Designing a minibinder against a bacterial recombinase family protein

The surface we want to cover is a patchwork. Part of it is helical and part is loop, with small nonpolar residues set among strongly charged ones, both acidic and basic. It belongs to a recombinase family protein from bacteria, and the binder is a 65-residue minibinder. The structures and the binding outcomes in these notes all come from a structure prediction model; nothing here has been measured.

Target sequence: MGRRIALLHVGPRAPHRPLADHHELLARAGCLTPTDGTAVETAAVEMLRRHREAGLRRRDVEGAWAGLCRRAHRAGRDTVLSQPRFAEATEEQAALILDALAGFEVHLVLTTYADSAPVAGPLETWAPLLPAGRVHVRRLEEGAGSVDLAEQLAGVVLTVRRRRLERRNPVVTRLRRWVAPREQRDLLVAS
Starting binder sequence: MDYFDLYELARDFYYENKDKLTAEEITEKFVKMPEVQQKMKDFGVPLDQNKGSAGRLIKFIREDD

Folding the sequences together gives this model.
Amino acid sequence: MGRRIALLHVGPRAPHRPLADHHELLARAGCLTPTDGTAVETAAVEMLRRHREAGLRRRDVEGAWAGLCRRAHRAGRDTVLSQPRFAEATEEQAALILDALAGFEVHLVLTTYADSAPVAGPLETWAPLLPAGRVHVRRLEEGAGSVDLAEQLAGVVLTVRRRRLERRNPVVTRLRRWVAPREQRDLLVAS
Amino acid sequence: MDYFDLYELARDFYYENKDKLTAEEITEKFVKMPEVQQKMKDFGVPLDQNKGSAGRLIKFIREDD
Repeated sequence: MGRRIALLHVGPRAPHRPLADHHELLARAGCLTPTDGTAVETAAVEMLRRHREAGLRRRDVEGAWAGLCRRAHRAGRDTVLSQPRFAEATEEQAALILDALAGFEVHLVLTTYADSAPVAGPLETWAPLLPAGRVHVRRLEEGAGSVDLAEQLAGVVLTVRRRRLERRNPVVTRLRRWVAPREQRDLLVAS
Repeated sequence: MDYFDLYELARDFYYENKDKLTAEEITEKFVKMPEVQQKMKDFGVPLDQNKGSAGRLIKFIREDD
């Protein structure tokens, strides 16, 4: 019915443990996330043009982002793609990153930490490339780890799904909220 | 029919034409190729964004040249 959601997470820093460690938490929310952390890092090197800095050739990283997006498209499920380094993207790099996600309803999640510098630069780069309702800023506590990130991302997906249901059927959704919360819960679980 | 197939087409088309055409001309010809239009449609790129997406892809290829 609707397009699958791709949640693209960018942020000023990576957690100590990879998001892949929490793939089962995300799967319970109905989302895939890549389990190959090397592929995710290679995609950042490719799209940010950091291969020379990393001691690599262009061909060593070529196609990594497209490959990740291909796997997400072929899975036919909502997906969470977390690459905090994409906060460093230029406007043209960010637009190209989003081009490979054509076909999804793409939502950006930009994380910030309570102790970190403002996120104005990444927000100014990314926000104009998406409708305003598809940009989400989430604050994490200073000591937050990868499980806290996974929970925030799953929460954003559930919020997006709820809002999509309300837009499609605002009268029916309001009536269900008053009369049949069990029916709405079944929809969220099935996703 | 994934984005990597589109990338490979763009790379090959750019290098075949970079000595004959400007990057803007390459982009305009690339986006009009029926194979490219079909791949962008299959991949889900809206038709009104085809030229912009093709231009970004051609520029990305050129910048690492």

On the target, the helices supply E46, M47, R58, A66, R70, H73, E92, A95, L96, D99 and A100, and the loops supply R49, E62, G63, A102 and G103. In the starting model, the binder's helix 1 lays Y3 against target D99 and A100 and F4 against G63 and A66, while R11 forms a salt bridge with E62. Helix 4 sets F60 among E46, M47, R49 and L96, with R56 and K59 paired to the acids D99 and E92. F43, on helix 3, touches H73 and A100. Each step below makes its changes to the best design so far.

Step one makes two changes on helix 4, R56K and K59Q. Binding to the target is examined for this variant, and the predicted result is a large loss relative to the best design so far, which stays as it was. In that design R56 lies against target A95 and forms a salt bridge with D99, and K59 does the same with E92. The variant gets no reliable placement, so its new contacts can't be read. Q59 is neutral, so a lost charge pairing with E92 may contribute.

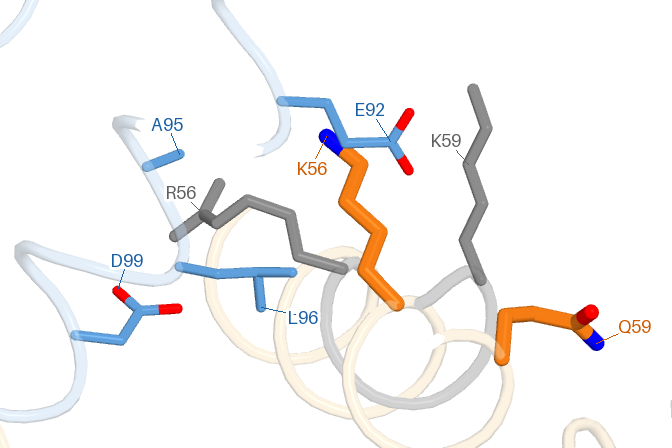
Close-up of R56K and K59Q, old side chains gray and new ones orange, with target residues E92, A95, L96 and D99 in blue. Dashes in these pictures mark polar contacts in a single prediction; the description keeps to bonds found in a majority of the models.

Step two changes Y7D on helix 1 and I61W on helix 4. Per the model, the pair probably leaves recognition of the target about intact, and the best design so far is kept. Y7 had hydrogen bonds to target R58 and E62; D7 makes only slight contact with A66. W61 keeps the backbone hydrogen bond to R58 and adds side-chain contact with R58 and E62. The binder also shifts, and D2 loses its salt bridge with R70. The broad tryptophan may make up for some of what is lost.

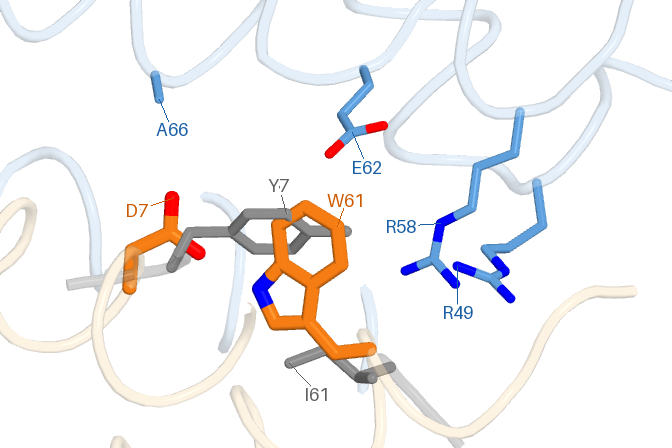
Close-up of Y7D and I61W with target residues R49, R58, E62 and A66.

Step three changes R11V on helix 1 and F60V on helix 4. Compared with the best design so far, the two together produce much looser predicted binding, and they are not carried forward. R11 had a salt bridge with target E62, and F60 touched E46, M47, R49 and L96. The model is unsure where the variant sits. Valine is uncharged and much smaller than phenylalanine, so both sites probably lose something, though the step can't divide the blame.

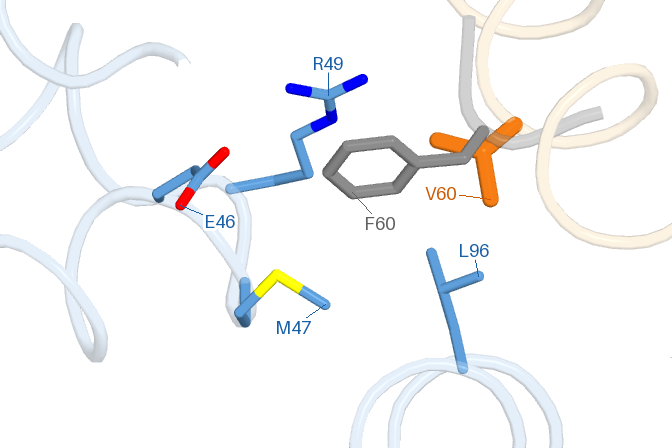
Close-up of F60V, laid onto the earlier design's pose, with target residues E46, M47, R49 and L96.

Step four changes R11F on helix 1, F60I on helix 4 and D64E in the loop near the C-terminus. It is binding to the target that is assessed, and the variant is predicted to bind far less strongly than the best design so far, which remains in place. D64 had a salt bridge with target R58 and a hydrogen bond to H51. D64E keeps the negative charge, whereas R11F gives up the positive charge that faced E62, which may hurt. The variant's own position is too uncertain to show more.

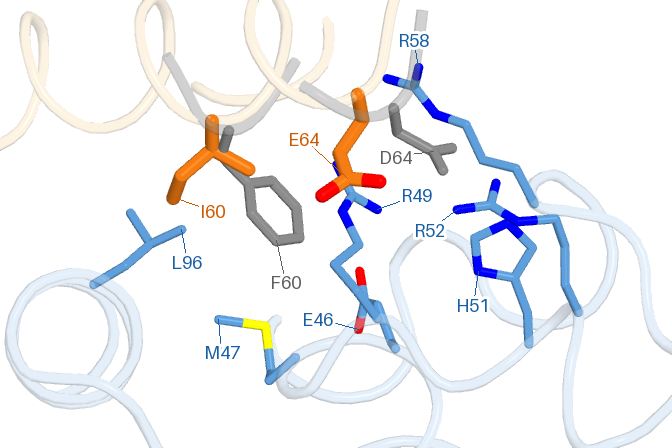
Close-up of F60I and D64E, laid onto the earlier design's pose, with target residues E46, M47, R49, H51, R52, R58 and L96.

Step five changes Y3V and Y15T on helix 1 and I61K on helix 4. The predicted result is a large loss relative to the best design so far, so none of the three is kept. Y3 lay against target D99 and A100, Y15 only grazed R58, and I61 gave a backbone hydrogen bond to R58. No trustworthy pose comes back for the variant. One plausible cost is K61, which brings a positive charge close to the positive R58.

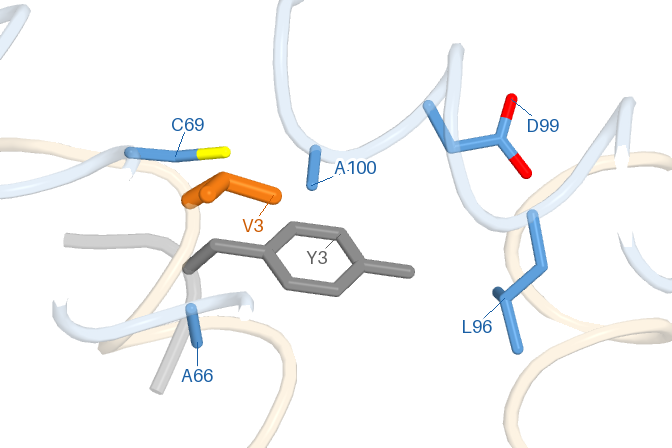
Close-up of Y3V with target residues A66, C69, L96, D99 and A100.

Step six changes Y3K on helix 1, G44Y in the loop after helix 3 and D64Q near the C-terminus. Per the model, this set probably impairs recognition of the target badly, and the best design so far stands. G44 had only marginal contact with target A102 and G103. D64 had its salt bridge with R58, which a neutral glutamine cannot form, and that is a likely part of the loss. Again the variant has no dependable placement, and the three changes can't be separated.

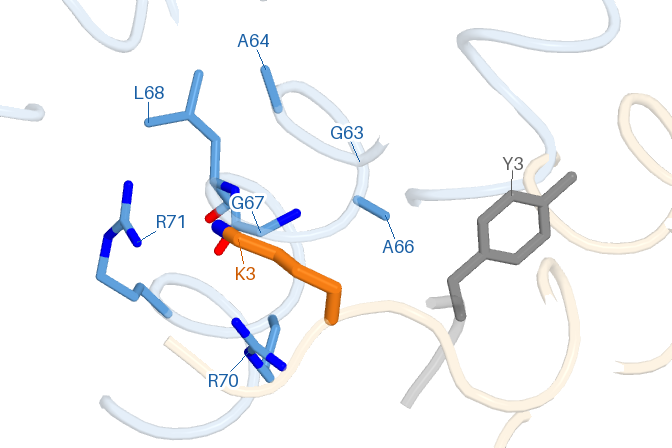
Close-up of Y3K, laid onto the earlier design's pose, with target residues G63, A64, A66, G67, L68, R70 and R71.

Step seven changes R11Q on helix 1, G44L in the loop after helix 3 and E63I in the C-terminal loop. Compared with the best design so far, the set produces looser predicted binding, and it is dropped. Q11 still reaches target E62, now by a hydrogen bond in place of a salt bridge. L44 finds no lasting partner. I63 gains contact with R49 and backbone hydrogen bonds to R49 and R58. The binder shifts, though, and D2 loses its salt bridge with R70, which may outweigh those gains.

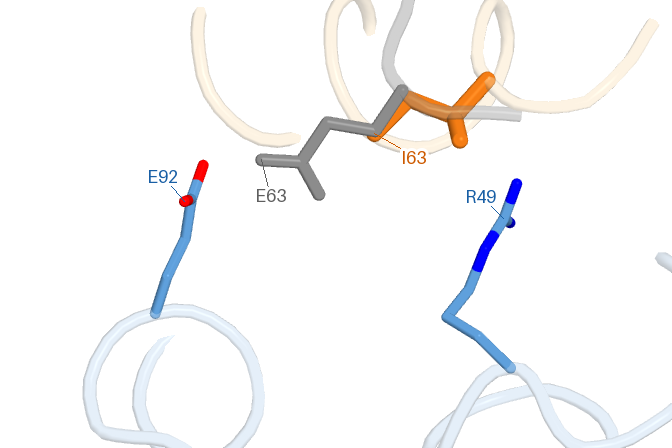
Close-up of E63I with target residues R49 and E92.

Step eight changes F43R on helix 3 and F60Q on helix 4. The variant is predicted to bind far less strongly than the best design so far, which is unchanged. F43 touched target H73 and A100, and F60 sat among E46, M47, R49 and L96. Both changes replace a nonpolar ring with a polar side chain, a poor exchange, it seems, beside residues such as M47 and L96. The model gives no firm position for the variant, so its new contacts stay unknown.

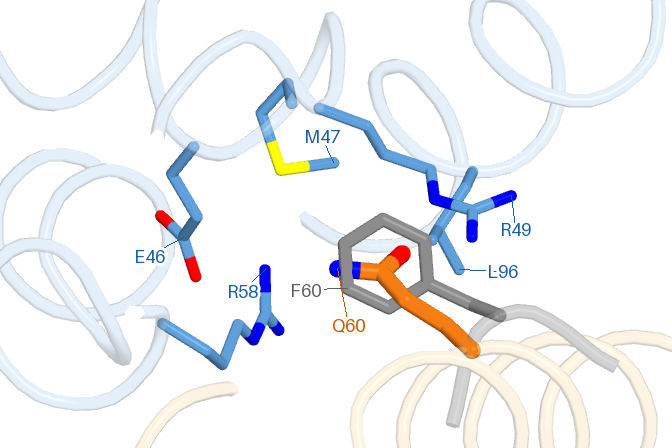
Close-up of F60Q with target residues E46, M47, R49, R58 and L96.

Step nine changes S53M on helix 4 and D65E at the C-terminal end. Binding to the target is examined, and the predicted result is a gain over the best design so far, so both changes are carried forward. S53 had a hydrogen bond to target D99; M53 instead lies against that residue. Neither D65 nor E65 holds a steady contact here. Methionine's longer side chain may cover more of the surface, but the two changes were made together and share the credit.

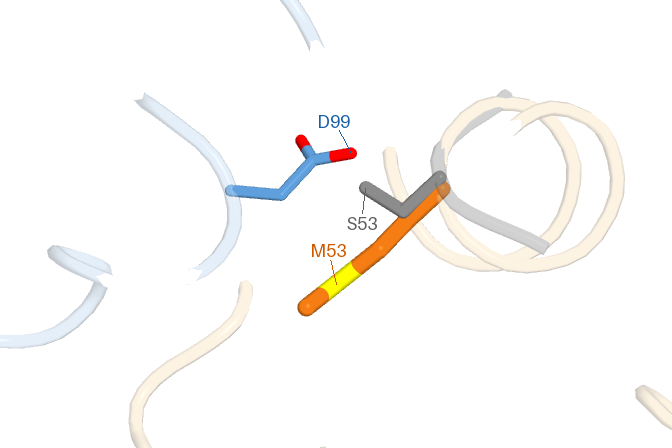
Close-up of S53M with target residue D99.

Step ten changes D5H on helix 1 and F60V on helix 4. Per the model, the pair probably impairs recognition of the target severely, and the design from step nine stays. D5 had a salt bridge with target R70, and F60 touched E46, M47, R49 and L96. Histidine lacks aspartate's negative charge, so the pairing with R70 is probably lost. The variant's placement is not reliable, and the effect of V60 can't be told apart.

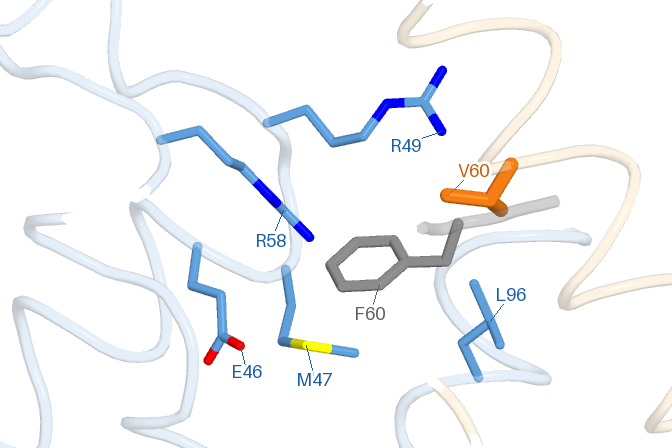
Close-up of F60V with target residues E46, M47, R49, R58 and L96.

Step eleven changes Y3T on helix 1 and F43I on helix 3. Compared with the best design so far, the pair produces looser predicted binding and is set aside. Y3 touched target A66, D99 and A100; T3 keeps only A100, with a hydrogen bond to its backbone. I43 still touches A102 and gains a backbone hydrogen bond with G103. The smaller threonine covers less of the target, which may be why the new hydrogen bonds don't rescue the variant.

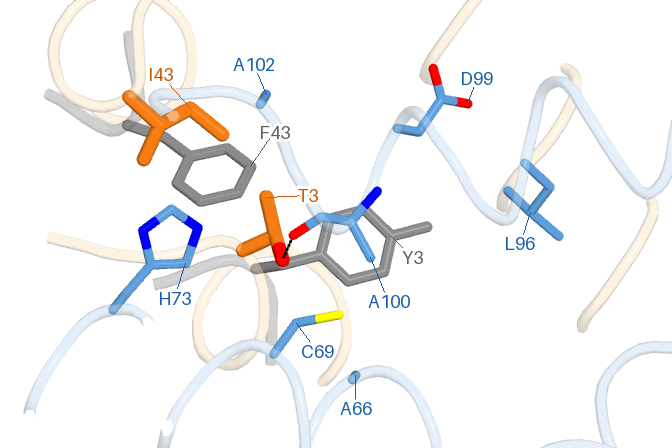
Close-up of Y3T and F43I with target residues A66, C69, H73, L96, D99, A100 and A102.

Step twelve changes F4Y and R11Q on helix 1 and K59R on helix 4. The variant is predicted to bind more strongly than the best design so far, and all three changes are carried forward. Y4 keeps its contact with target A66 and R70 and exchanges G63 for G67. Q11 hydrogen-bonds to E62 where R11 had a salt bridge. R59 keeps the salt bridge with E92. The ring at 4 and the positive charge at 59 are both preserved, which fits the result, but no single change can be credited.

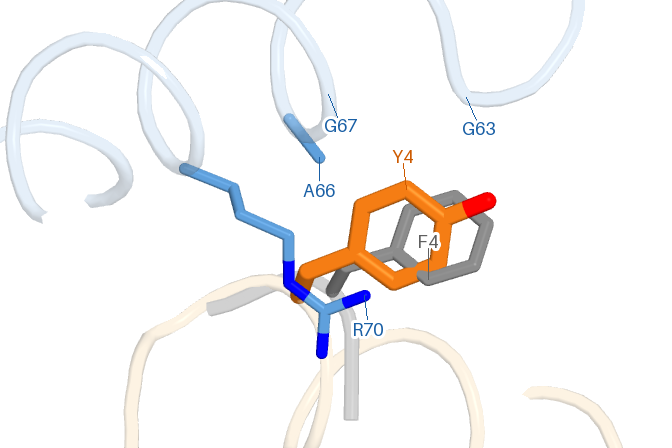
Close-up of F4Y with target residues G63, A66, G67 and R70.

Step thirteen changes K39Y on helix 3 and G44D in the loop after it. The predicted result is a large gain over the best design so far, and both changes are carried forward. K39 had no steady contact with the target, and Y39 makes only faint contact with D99 and A102. Position 44 has no steady partner before or after. F43, nearby, regains contact with H73. These contacts are too small to explain so large a gain, and the cause stays open.

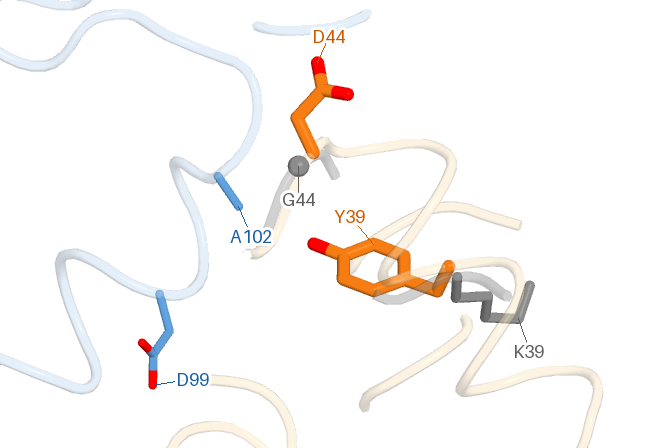
Close-up of K39Y and G44D with target residues D99 and A102.

Step fourteen changes R59K and F60M, neighbors on helix 4. Per the model, the pair probably leaves recognition of the target about intact, and the design from step thirteen is kept. K59 holds the salt bridge with target E92. M60 keeps L96 but loses E46, M47, R49 and the backbone hydrogen bond to R49. On helix 1, Y7 and Q11 also lose their hydrogen bonds to E62. Methionine is nonpolar and fairly long, which may be why it is tolerated here.

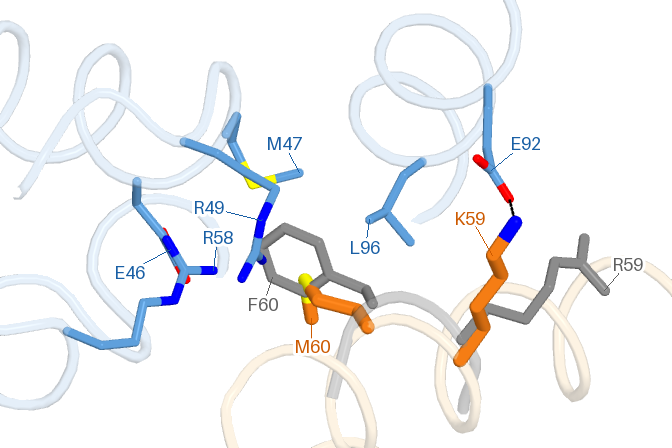
Close-up of R59K and F60M with target residues E46, M47, R49, R58, E92 and L96.

Step fifteen changes Y3F and Y4F on helix 1 and F60Y on helix 4. Compared with the best design so far, the three produce looser predicted binding and are not kept. F3 touches the same target residues as Y3, and F4 keeps its neighbors and adds G63. Y60 gains a hydrogen bond to E46 but loses contact with M47. Every ring is still there, so the loss may come from where the hydroxyl groups sit; the contacts do not settle it.

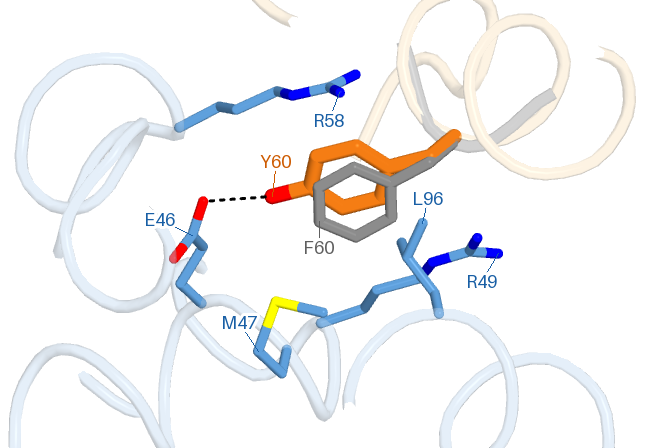
Close-up of F60Y with target residues E46, M47, R49, R58 and L96.

Step sixteen changes Y3W and Y7L on helix 1 and F60L on helix 4. The variant is predicted to bind far less strongly than the best design so far, which stays in place. W3 keeps all of Y3's contacts and adds target L96. L7 loses both the hydrogen bond to E62 and any steady contact, as a nonpolar side chain facing an acid might. L60 keeps only L96. D64 gains a salt bridge with R49, yet the total still falls.

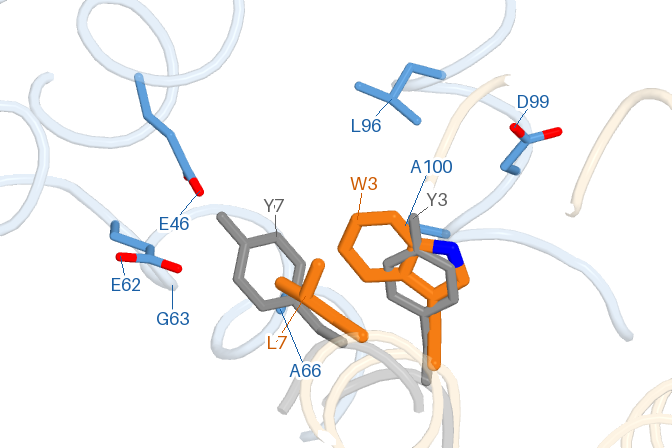
Close-up of Y3W and Y7L with target residues E46, E62, G63, A66, L96, D99 and A100.

Step seventeen changes Y4D on helix 1 and I61L on helix 4. Binding to the target is examined, and the predicted result is a loss relative to the best design so far, so neither change is kept. D4 forms a salt bridge with target R70 and still touches A66, but it no longer reaches G67. L61 keeps the backbone hydrogen bond to R58. The new charge pairing probably does not repay the loss of the aromatic ring.

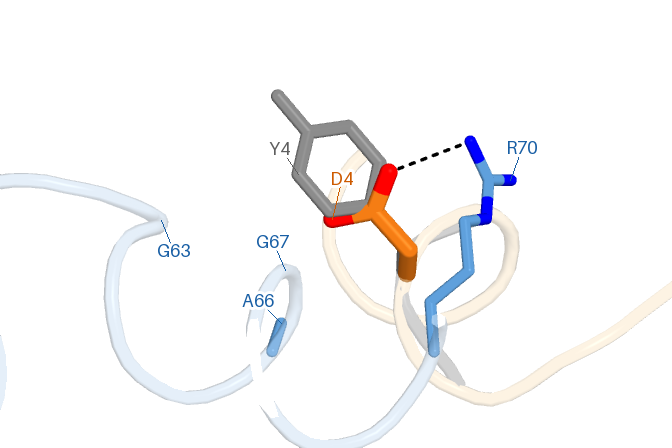
Close-up of Y4D with target residues G63, A66, G67 and R70.

The best design overall is the one from step thirteen, predicted to bind far better than the start. It carries F4Y, R11Q, K39Y, G44D, S53M, K59R and D65E, and in its model E65 forms a salt bridge with target R52.

Best binder sequence: MDYYDLYELAQDFYYENKDKLTAEEITEKFVKMPEVQQYMKDFDVPLDQNKGMAGRLIRFIREDE

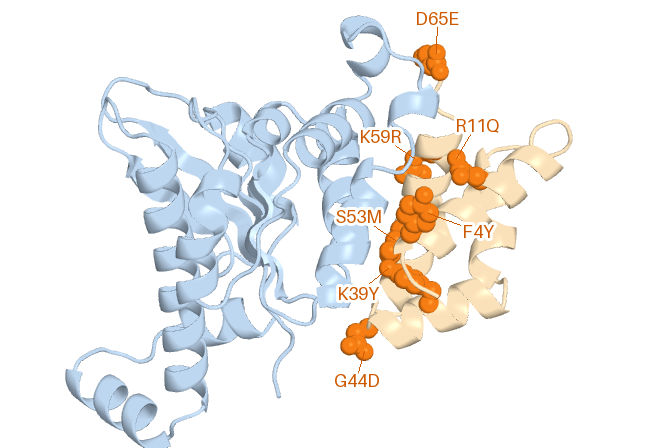
The whole final complex, target pale blue and binder pale orange, with the side chains that differ from the start shown as orange spheres.

What, then, does this target want from a binder? The predictions favor a large nonpolar side chain at binder position 60, against target E46, M47, R49 and L96. Phenylalanine is the safest choice. Methionine held level in one pairing, while valine, isoleucine, leucine, glutamine and tyrosine all appeared in losing sets. They also favor tyrosine at positions 3 and 4, near A66, R70 and D99. Every replacement of Y3 came in a losing set, even those that kept its contacts. Phenylalanine at 43 is likewise best kept, since arginine and isoleucine both came with losses.

Charge should answer charge. A positive side chain at 59 suits E92, and arginine or lysine will serve. R56 opposite D99, and D2 and D5 opposite R70, look worth keeping. Near E62, glutamine at 11 can work in the right company, while valine and phenylalanine came with large losses. Position 61 meets R58 through its backbone, so its side chain has some freedom, but lysine there is a poor bet. Methionine at 53 and the pair Y39 and D44 came with predicted gains, the last for reasons the contacts do not show. Avoid shrinking the aromatic residues or trading them for charge. Since nearly every change was tested in company, treat each of these lessons as a lead to test alone.